Interviewer: What is the target?

Designer: The endoribonuclease YbeY from the Parcubacteria group, possibly just one domain of it. The site spans helices and neighbouring loops.

Interviewer: The target sequence is: MIRVIVRSKYRKYEKLEKEVRKAARAALGFLGKDNVSVEVNLVGNGEIKNLNRKFRKKNKVANVLSFSEPTGFPHPESRLCLLGEIYLAPDRVRAEGEELGRLAVHGVLHLLGFSHSREGDKMKMEKLEEKING

The starting binder is a nanobody, numbered sequentially rather than by an antibody scheme: QVKLQESGGGLVQPGGSLRLSCASSVPISSIDVMGWYRQAPGKQRELVAGISSDGMIAYADSVKGRFTISRDDAKNTVFLQMNSLTTEDTAVYYCNALYLAGGRVRIYWGQGTQVTVSS

Structure prediction before any mutation:
Amino acid sequence: MIRVIVRSKYRKYEKLEKEVRKAARAALGFLGKDNVSVEVNLVGNGEIKNLNRKFRKKNKVANVLSFSEPTGFPHPESRLCLLGEIYLAPDRVRAEGEELGRLAVHGVLHLLGFSHSREGDKMKMEKLEEKING
Amino acid sequence: QVKLQESGGGLVQPGGSLRLSCASSVPISSIDVMGWYRQAPGKQRELVAGISSDGMIAYADSVKGRFTISRDDAKNTVFLQMNSLTTEDTAVYYCNALYLAGGRVRIYWGQGTQVTVSS
């Protein structure tokens, strides 16, 4: 079972929850995950900027932030392993001309430990972080 | 519809190398995630490696350090370089793609290419 819980900070974001849930669930299934849960929070630009500053030490509005839970494998029983939390800023995503579902997928990739693998990729990661956080 | 075509499979000795290719009918820059799966006889299909449109990568623990996934956007192709192969790597290898457009999620699979590691 894959469980994606989507919460909206403001009522205006509630209409976006279905799209976000579908995209995040599909990404988890595509990457072979089962018996997991993910929380996705739709927040304003101010809230995500404060999270970015407090936990990433960057004073910028971000599109998406992901906070992984410490490693824990789900038991083979039906218990769900919480992978972590994703925060999305729908107003920032729209302002940048991005699709919210795409950023939900990106958040899932971060929770699952996707990263750039080489020193040469360090510059690509920095550019990506600027775009996401920007 | 996205079409994916794998190539590069074959017979190789233990310790050998192969390079798999997955060609896409559309620009891979527009595909959100591409991956390699494998399925050995009598076993479930398992993820081997994944790569995102902006180049983020993850590997299964069983192949980490031996396999390298990469992409060439100009050729619309994703590659899997497989080194230090063992008989446990014998499987059909499938390329797949997750494509998100207009709020819809679509998943596409290639037909697979056989890799056989045998003395």

How do they meet?

Designer: All structures and binding effects here are computed predictions, not laboratory measurements. The binder's CDR1, CDR3 and framework surround target Phe30 and Leu31, while CDR2 lies along target Phe114 to His116. Each mutant is compared with the parent, the best design so far.

Interviewer: Could p.Val33Ile in CDR1 cost the binder some grip?

Designer: No, the predicted grip stays about the same. Val33 rests on target Phe30 and Leu109, and isoleucine also reaches Leu31 and Val105. Binder Val105 picks up target Lys22, but the extra contact brings no clear benefit, so the parent stays.

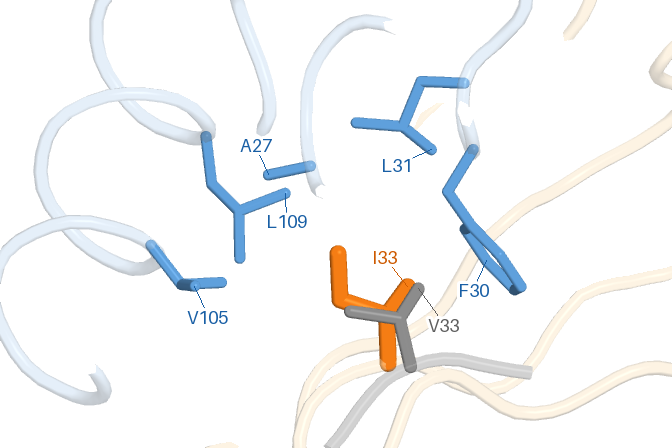
The p.Val33Ile swap near target Phe30, Leu31, Val105 and Leu109, with the old side chain gray, the new one orange and target residues blue. These views use one predicted model apiece and draw its polar contacts as dashes; some don't hold up in repeat predictions, and the text doesn't count them.

Interviewer: Sort p.Met56Asp in CDR2: stronger binder, weaker, or no change?

Designer: Much weaker, by prediction. Met56 nestles among target His106, His110, Phe114, Ser115 and His116; with aspartate, the binder cannot be placed reliably. A short, charged side chain probably cannot replace methionine's flexible, nonpolar reach.

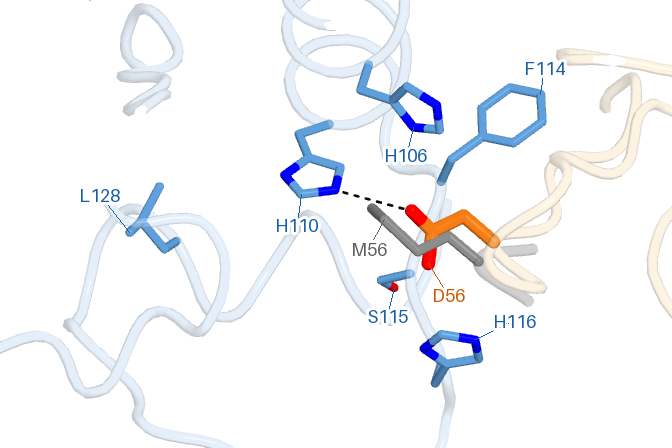
The p.Met56Asp swap beside target His106, His110, Phe114 and His116.

Interviewer: Statement: p.Asn96Glu in CDR3 would impair recognition. True?

Designer: True, predicted recognition suffers. Both residues touch target Phe30, but framework Tyr37 loses its hydrogen bond to the target's Gly32 backbone and leans on Phe30. A longer, charged group may sit poorly against that ring.

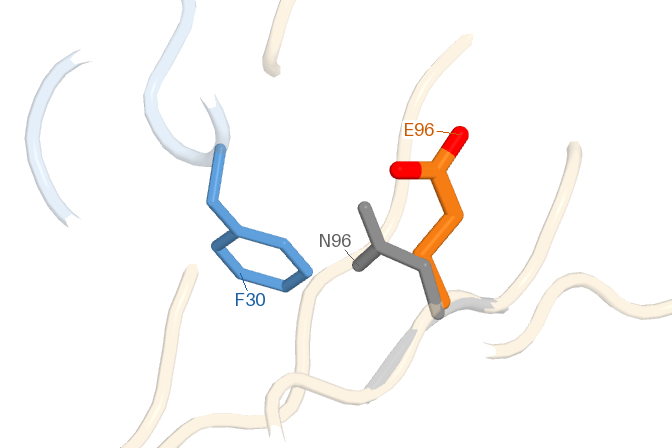
The p.Asn96Glu swap beside target Phe30.

Interviewer: If we introduce p.Ile57Thr in CDR2, should the binder improve?

Designer: Yes, improvement is expected, and this becomes the parent. Either residue makes a backbone-to-backbone hydrogen bond with target Ser115, so the contacts don't explain the gain.

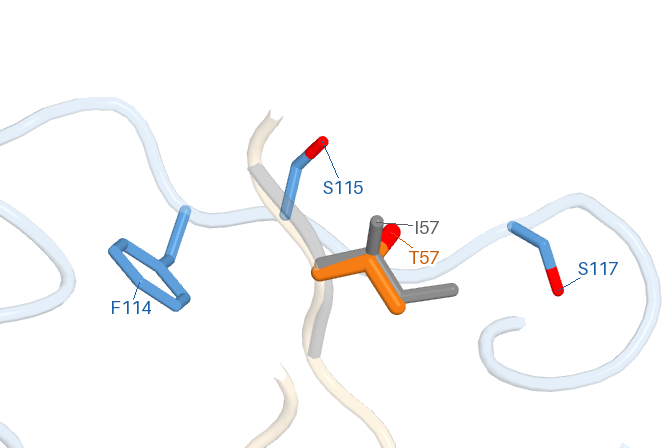
The p.Ile57Thr swap near target Phe114, Ser115 and Ser117.

Interviewer: Could p.Ile107Tyr in CDR3 loosen the grip?

Designer: Yes, the modelled grip loosens greatly. Ile107 lies against target Phe30. Tyrosine keeps that contact, touches Ala26 and hydrogen-bonds to its backbone. Perhaps the ring is too bulky here; an added hydrogen bond doesn't guarantee a better design.

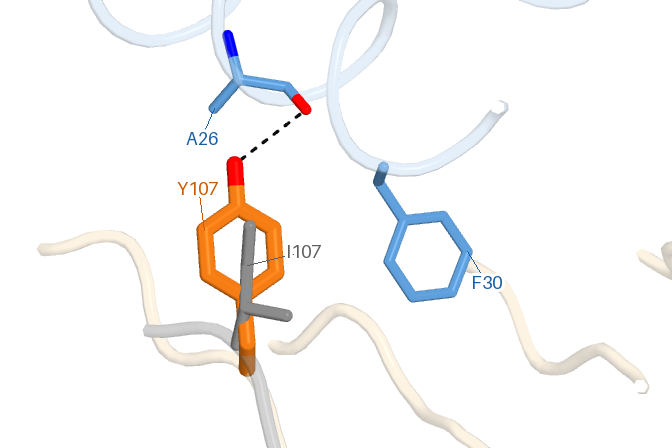
The p.Ile107Tyr swap beside target Ala26 and Phe30.

Interviewer: Which bin takes p.Leu100Val with p.Gly102Asn, both in CDR3: stronger, weaker or unchanged?

Designer: Stronger, in the prediction, and both carry forward. Leu100 touches target Arg102 and Val105, whereas the shorter valine meets Gly101 and Arg102. Position 102 goes from grazing target Glu99 to a backbone hydrogen bond with it, and binder Val105 gains target Ala23. The loop may settle better, though this mutant cannot apportion credit.

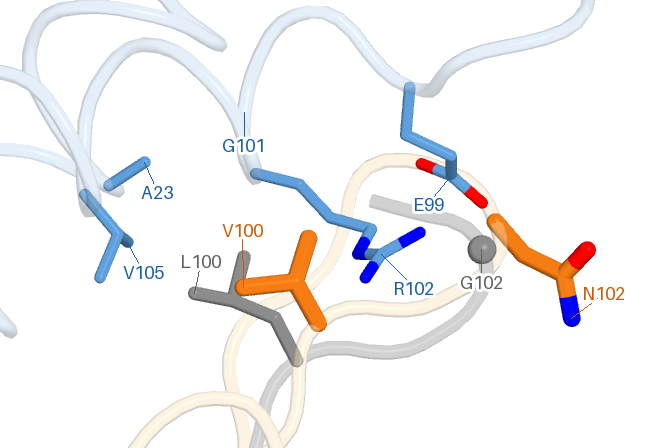
The p.Leu100Val and p.Gly102Asn swaps near target Glu99, Gly101, Arg102 and Val105.

Interviewer: True or false: p.Thr57Val in CDR2 with p.Leu98Phe in CDR3 would impair recognition?

Designer: True, predicted recognition is severely impaired. In the parent, Thr57 bonds to target Ser115, and Leu98 fits against Ala27, Phe30 and Val105. The mutant has no dependable docking arrangement. Phenylalanine might overcrowd leucine's space, but either swap could contribute.

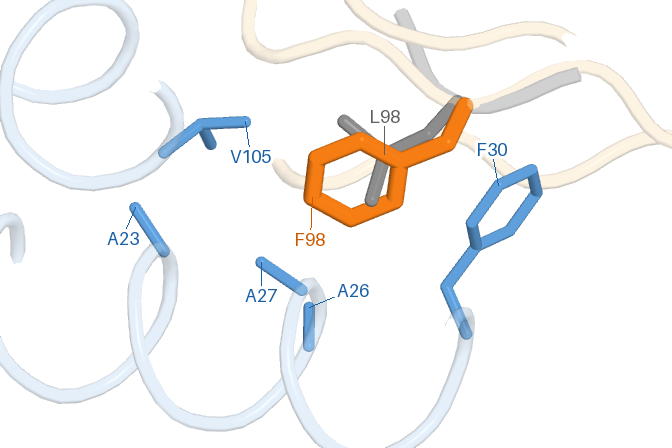
The p.Leu98Phe swap, laid onto the parent's pose, near target Ala27, Phe30 and Val105.

Interviewer: Should we expect improvement from p.Val33Ile in CDR1 with p.Ala58Gly in CDR2?

Designer: Yes, the prediction improves, and both enter the parent. Ile33 again adds target Leu31 and Val105 to Phe30 and Leu109. Ala58 presses on target Phe114, which glycine only brushes. Since Ile33 alone made little difference earlier, I suspect that room at 58, or the combination, is what helps.

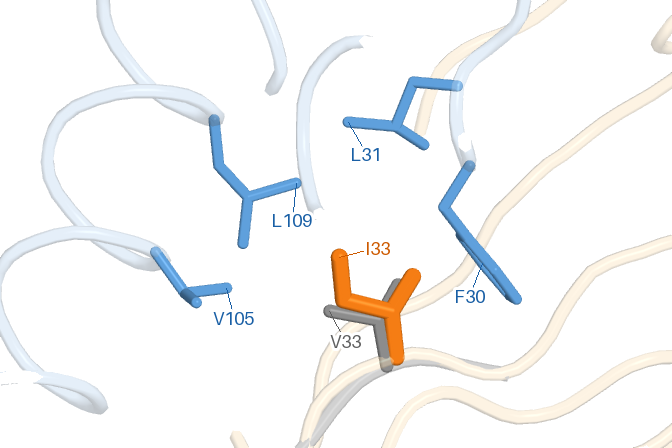
The p.Val33Ile swap among target Phe30, Leu31, Val105 and Leu109.

Interviewer: Could p.Ile51Val with p.Thr57Val, both in CDR2, cost some grip?

Designer: No, the computed grip is about level, and the parent stays. Position 51 only skims target Phe114 either way, and Val57 keeps the backbone bond to Ser115. Threonine's hydroxyl thus seems dispensable, and Phe98 becomes the likelier cause of the earlier loss of docking.

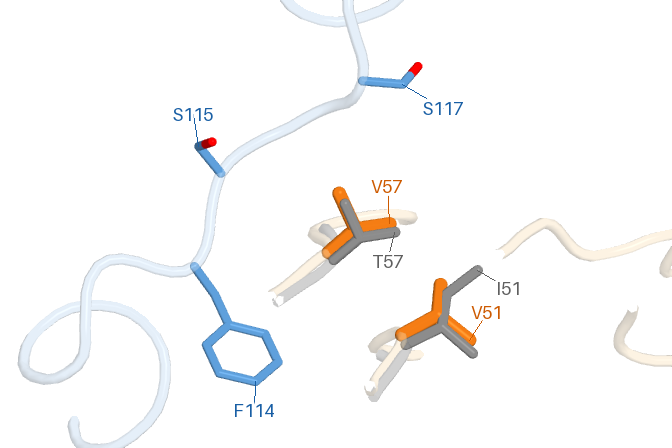
The p.Thr57Val and p.Ile51Val swaps near target Phe114, Ser115 and Ser117.

Interviewer: Stronger, weaker or unchanged for p.Gly58Val in CDR2 with p.Asn102Ser in CDR3?

Designer: A weaker binder is predicted. Ser102 preserves the backbone bond to target Glu99. Val58 makes fuller contact with target Phe114, but Thr57 loses its bond to Ser115, Met56 loses His116 and Leu98 loses Ala27. Added bulk at 58 may wedge CDR2 away, though that swap isn't isolated here.

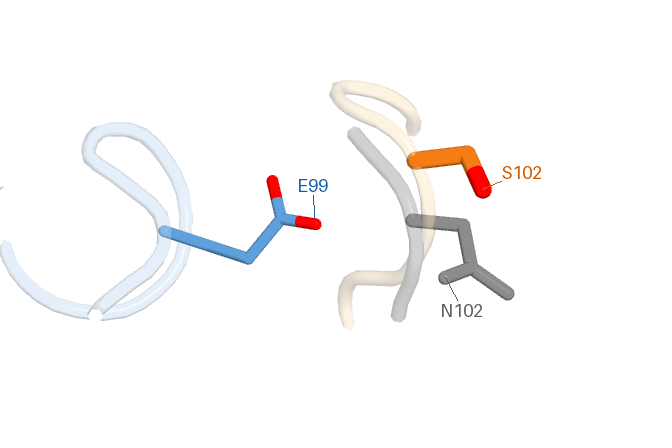
The p.Asn102Ser swap beside target Glu99.

Interviewer: Statement: p.Gly58Gln alone would impair recognition. True?

Designer: True, modelled recognition declines. Glutamine leans on target Phe114 more than glycine does, while Met56 loses target Ser115 and Leu98 loses Ala27. This supports the idea that bulk at 58 displaces more useful contacts.

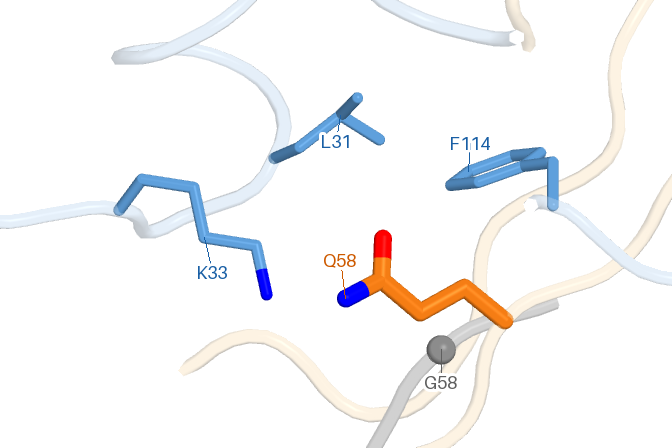
The p.Gly58Gln swap near target Leu31, Lys33 and Phe114.

Interviewer: Would p.Ser30Asp in CDR1 with p.Gly55Asp in CDR2 improve the binder?

Designer: No, expect no meaningful change; neither is kept. Ser30 is marginally in touch with target Arg102, and aspartate finds no lasting partner. Asp55, like glycine, skirts target Ser115 and His116, and now also Lys124. Such glancing encounters probably gain little from complementary charge.

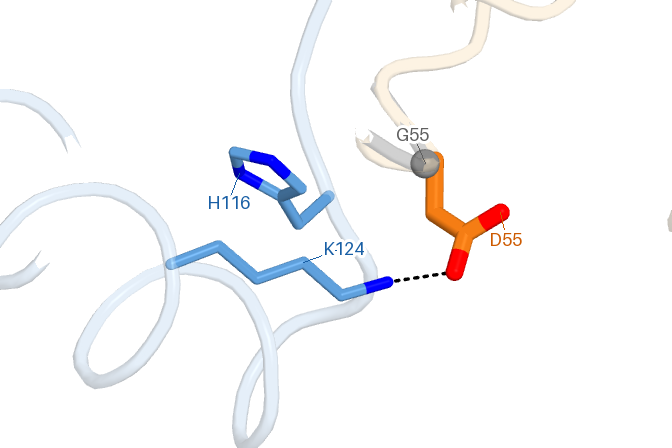
The p.Gly55Asp swap near target His116 and Lys124.

Interviewer: Could p.Met56Thr in CDR2 with p.Asn96Tyr in CDR3 weaken the hold?

Designer: Yes, the predicted hold weakens sharply. Met56 fills the pocket around target His106, Leu109, His110 and Phe114, where threonine makes no stable contact. Tyr96 stays on target Phe30, joined by binder Trp109, but the Thr57 bond to Ser115 and the Leu98 contact with Ala27 disappear. The emptied pocket is a plausible cause, although tyrosine may share the blame.

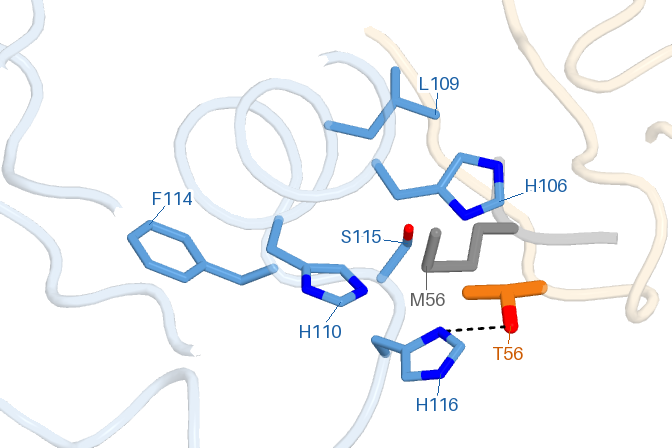
The p.Met56Thr swap beside target His106, Leu109, His110 and Phe114.

Interviewer: Which bin takes p.Asn102Gly, restoring the original CDR3 residue?

Designer: No real change is predicted, so Asn102 stays. Glycine makes the same backbone bond to target Glu99, which needs no side chain. That hints that Val100 mattered more in the earlier pair.

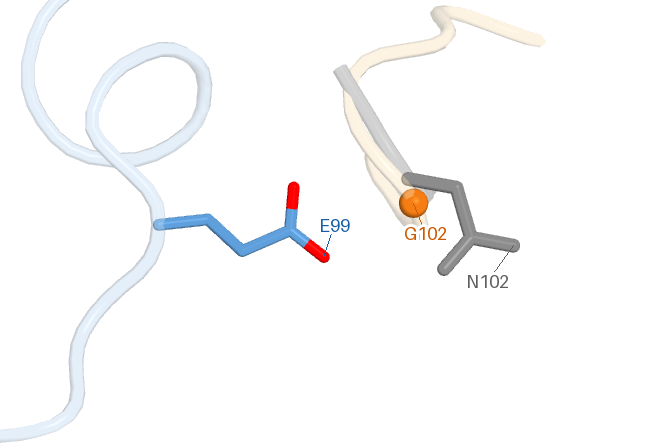
The p.Asn102Gly swap beside target Glu99.

Interviewer: Statement: p.Asp54Tyr in CDR2 with p.Leu98Thr in CDR3 would impair recognition. True?

Designer: True, and badly, according to the prediction. The binder shifts position. Asp54 hovers near target His106 and His116, whereas Tyr54 lands on Ala23, Gly101 and Arg102. Thr98 keeps target Phe30 but trades Ala27 and Val105 for Gly29. Binder Ile33 and Leu47 leave target Leu31, and Tyr37 loses its bond to Gly32. Tyrosine may favor another orientation, or the small, polar threonine may anchor poorly.

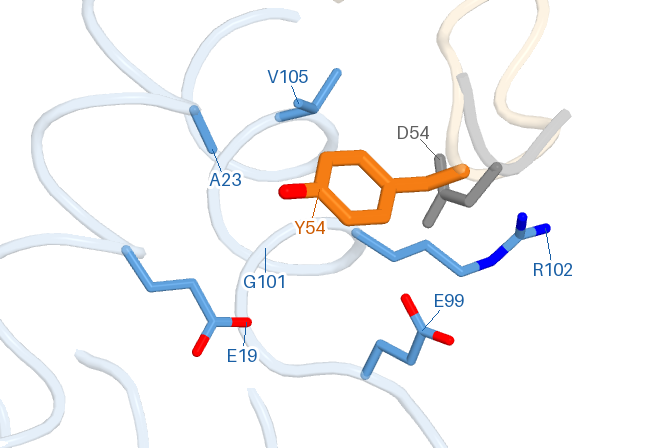
The p.Asp54Tyr swap, with the parent laid onto the new pose, near target Ala23, Gly101 and Arg102.

Interviewer: If we introduce p.Ser30Ala in CDR1 with p.Gly103Arg in CDR3, should we expect improvement?

Designer: No, expect much the same binding, so the parent stays. Position 30 remains at the fringe of target Arg102. Arg103 keeps glycine's backbone bond to target Glu99 and reaches Glu19, but without a salt bridge, perhaps why it adds little.

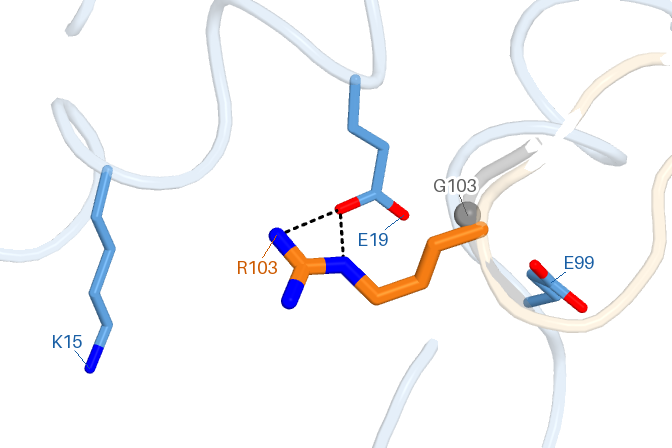
The p.Gly103Arg swap near target Lys15, Glu19 and Glu99.

Interviewer: Which design comes out best overall?

Designer: The one carrying p.Val33Ile, p.Ile57Thr, p.Ala58Gly, p.Leu100Val and p.Gly102Asn. It is predicted to bind far better than the start, with a confidently modelled interface: QVKLQESGGGLVQPGGSLRLSCASSVPISSIDIMGWYRQAPGKQRELVAGISSDGMTGYADSVKGRFTISRDDAKNTVFLQMNSLTTEDTAVYYCNALYVANGRVRIYWGQGTQVTVSS

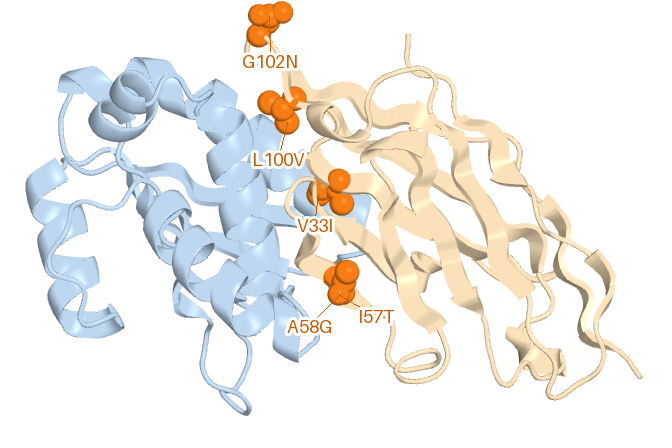
The final complex, with the target pale blue, the binder pale orange and side chains that differ from the start as orange spheres.

Interviewer: What does this target want from a binder?

Designer: The predictions favor medium-sized aliphatic residues around target Phe30, namely binder Ile33, Leu98 and Ile107, alongside a neutral Asn96. Binder Met56 supplies a long, nonpolar side chain for the histidine-lined pocket. Next door, they favor threonine or valine at 57, bonded through its backbone to target Ser115, and glycine at 58.

Around that core, the best design keeps framework Tyr37 and Leu47 at the target's Phe30 to Gly32 stretch, and Asp32 in a salt bridge with target Arg102, though none of these is varied. Binder Val100 appears to suit target Gly101 and Arg102, while 102 and 103 bond to Glu99 through their backbones and seem tolerant.

The predictions argue against short, polar residues at 56, bulk at 58, glutamate at 96, tyrosine at 107 and probably a much larger or smaller residue at 98. Extra charges at the rim offer little predicted benefit.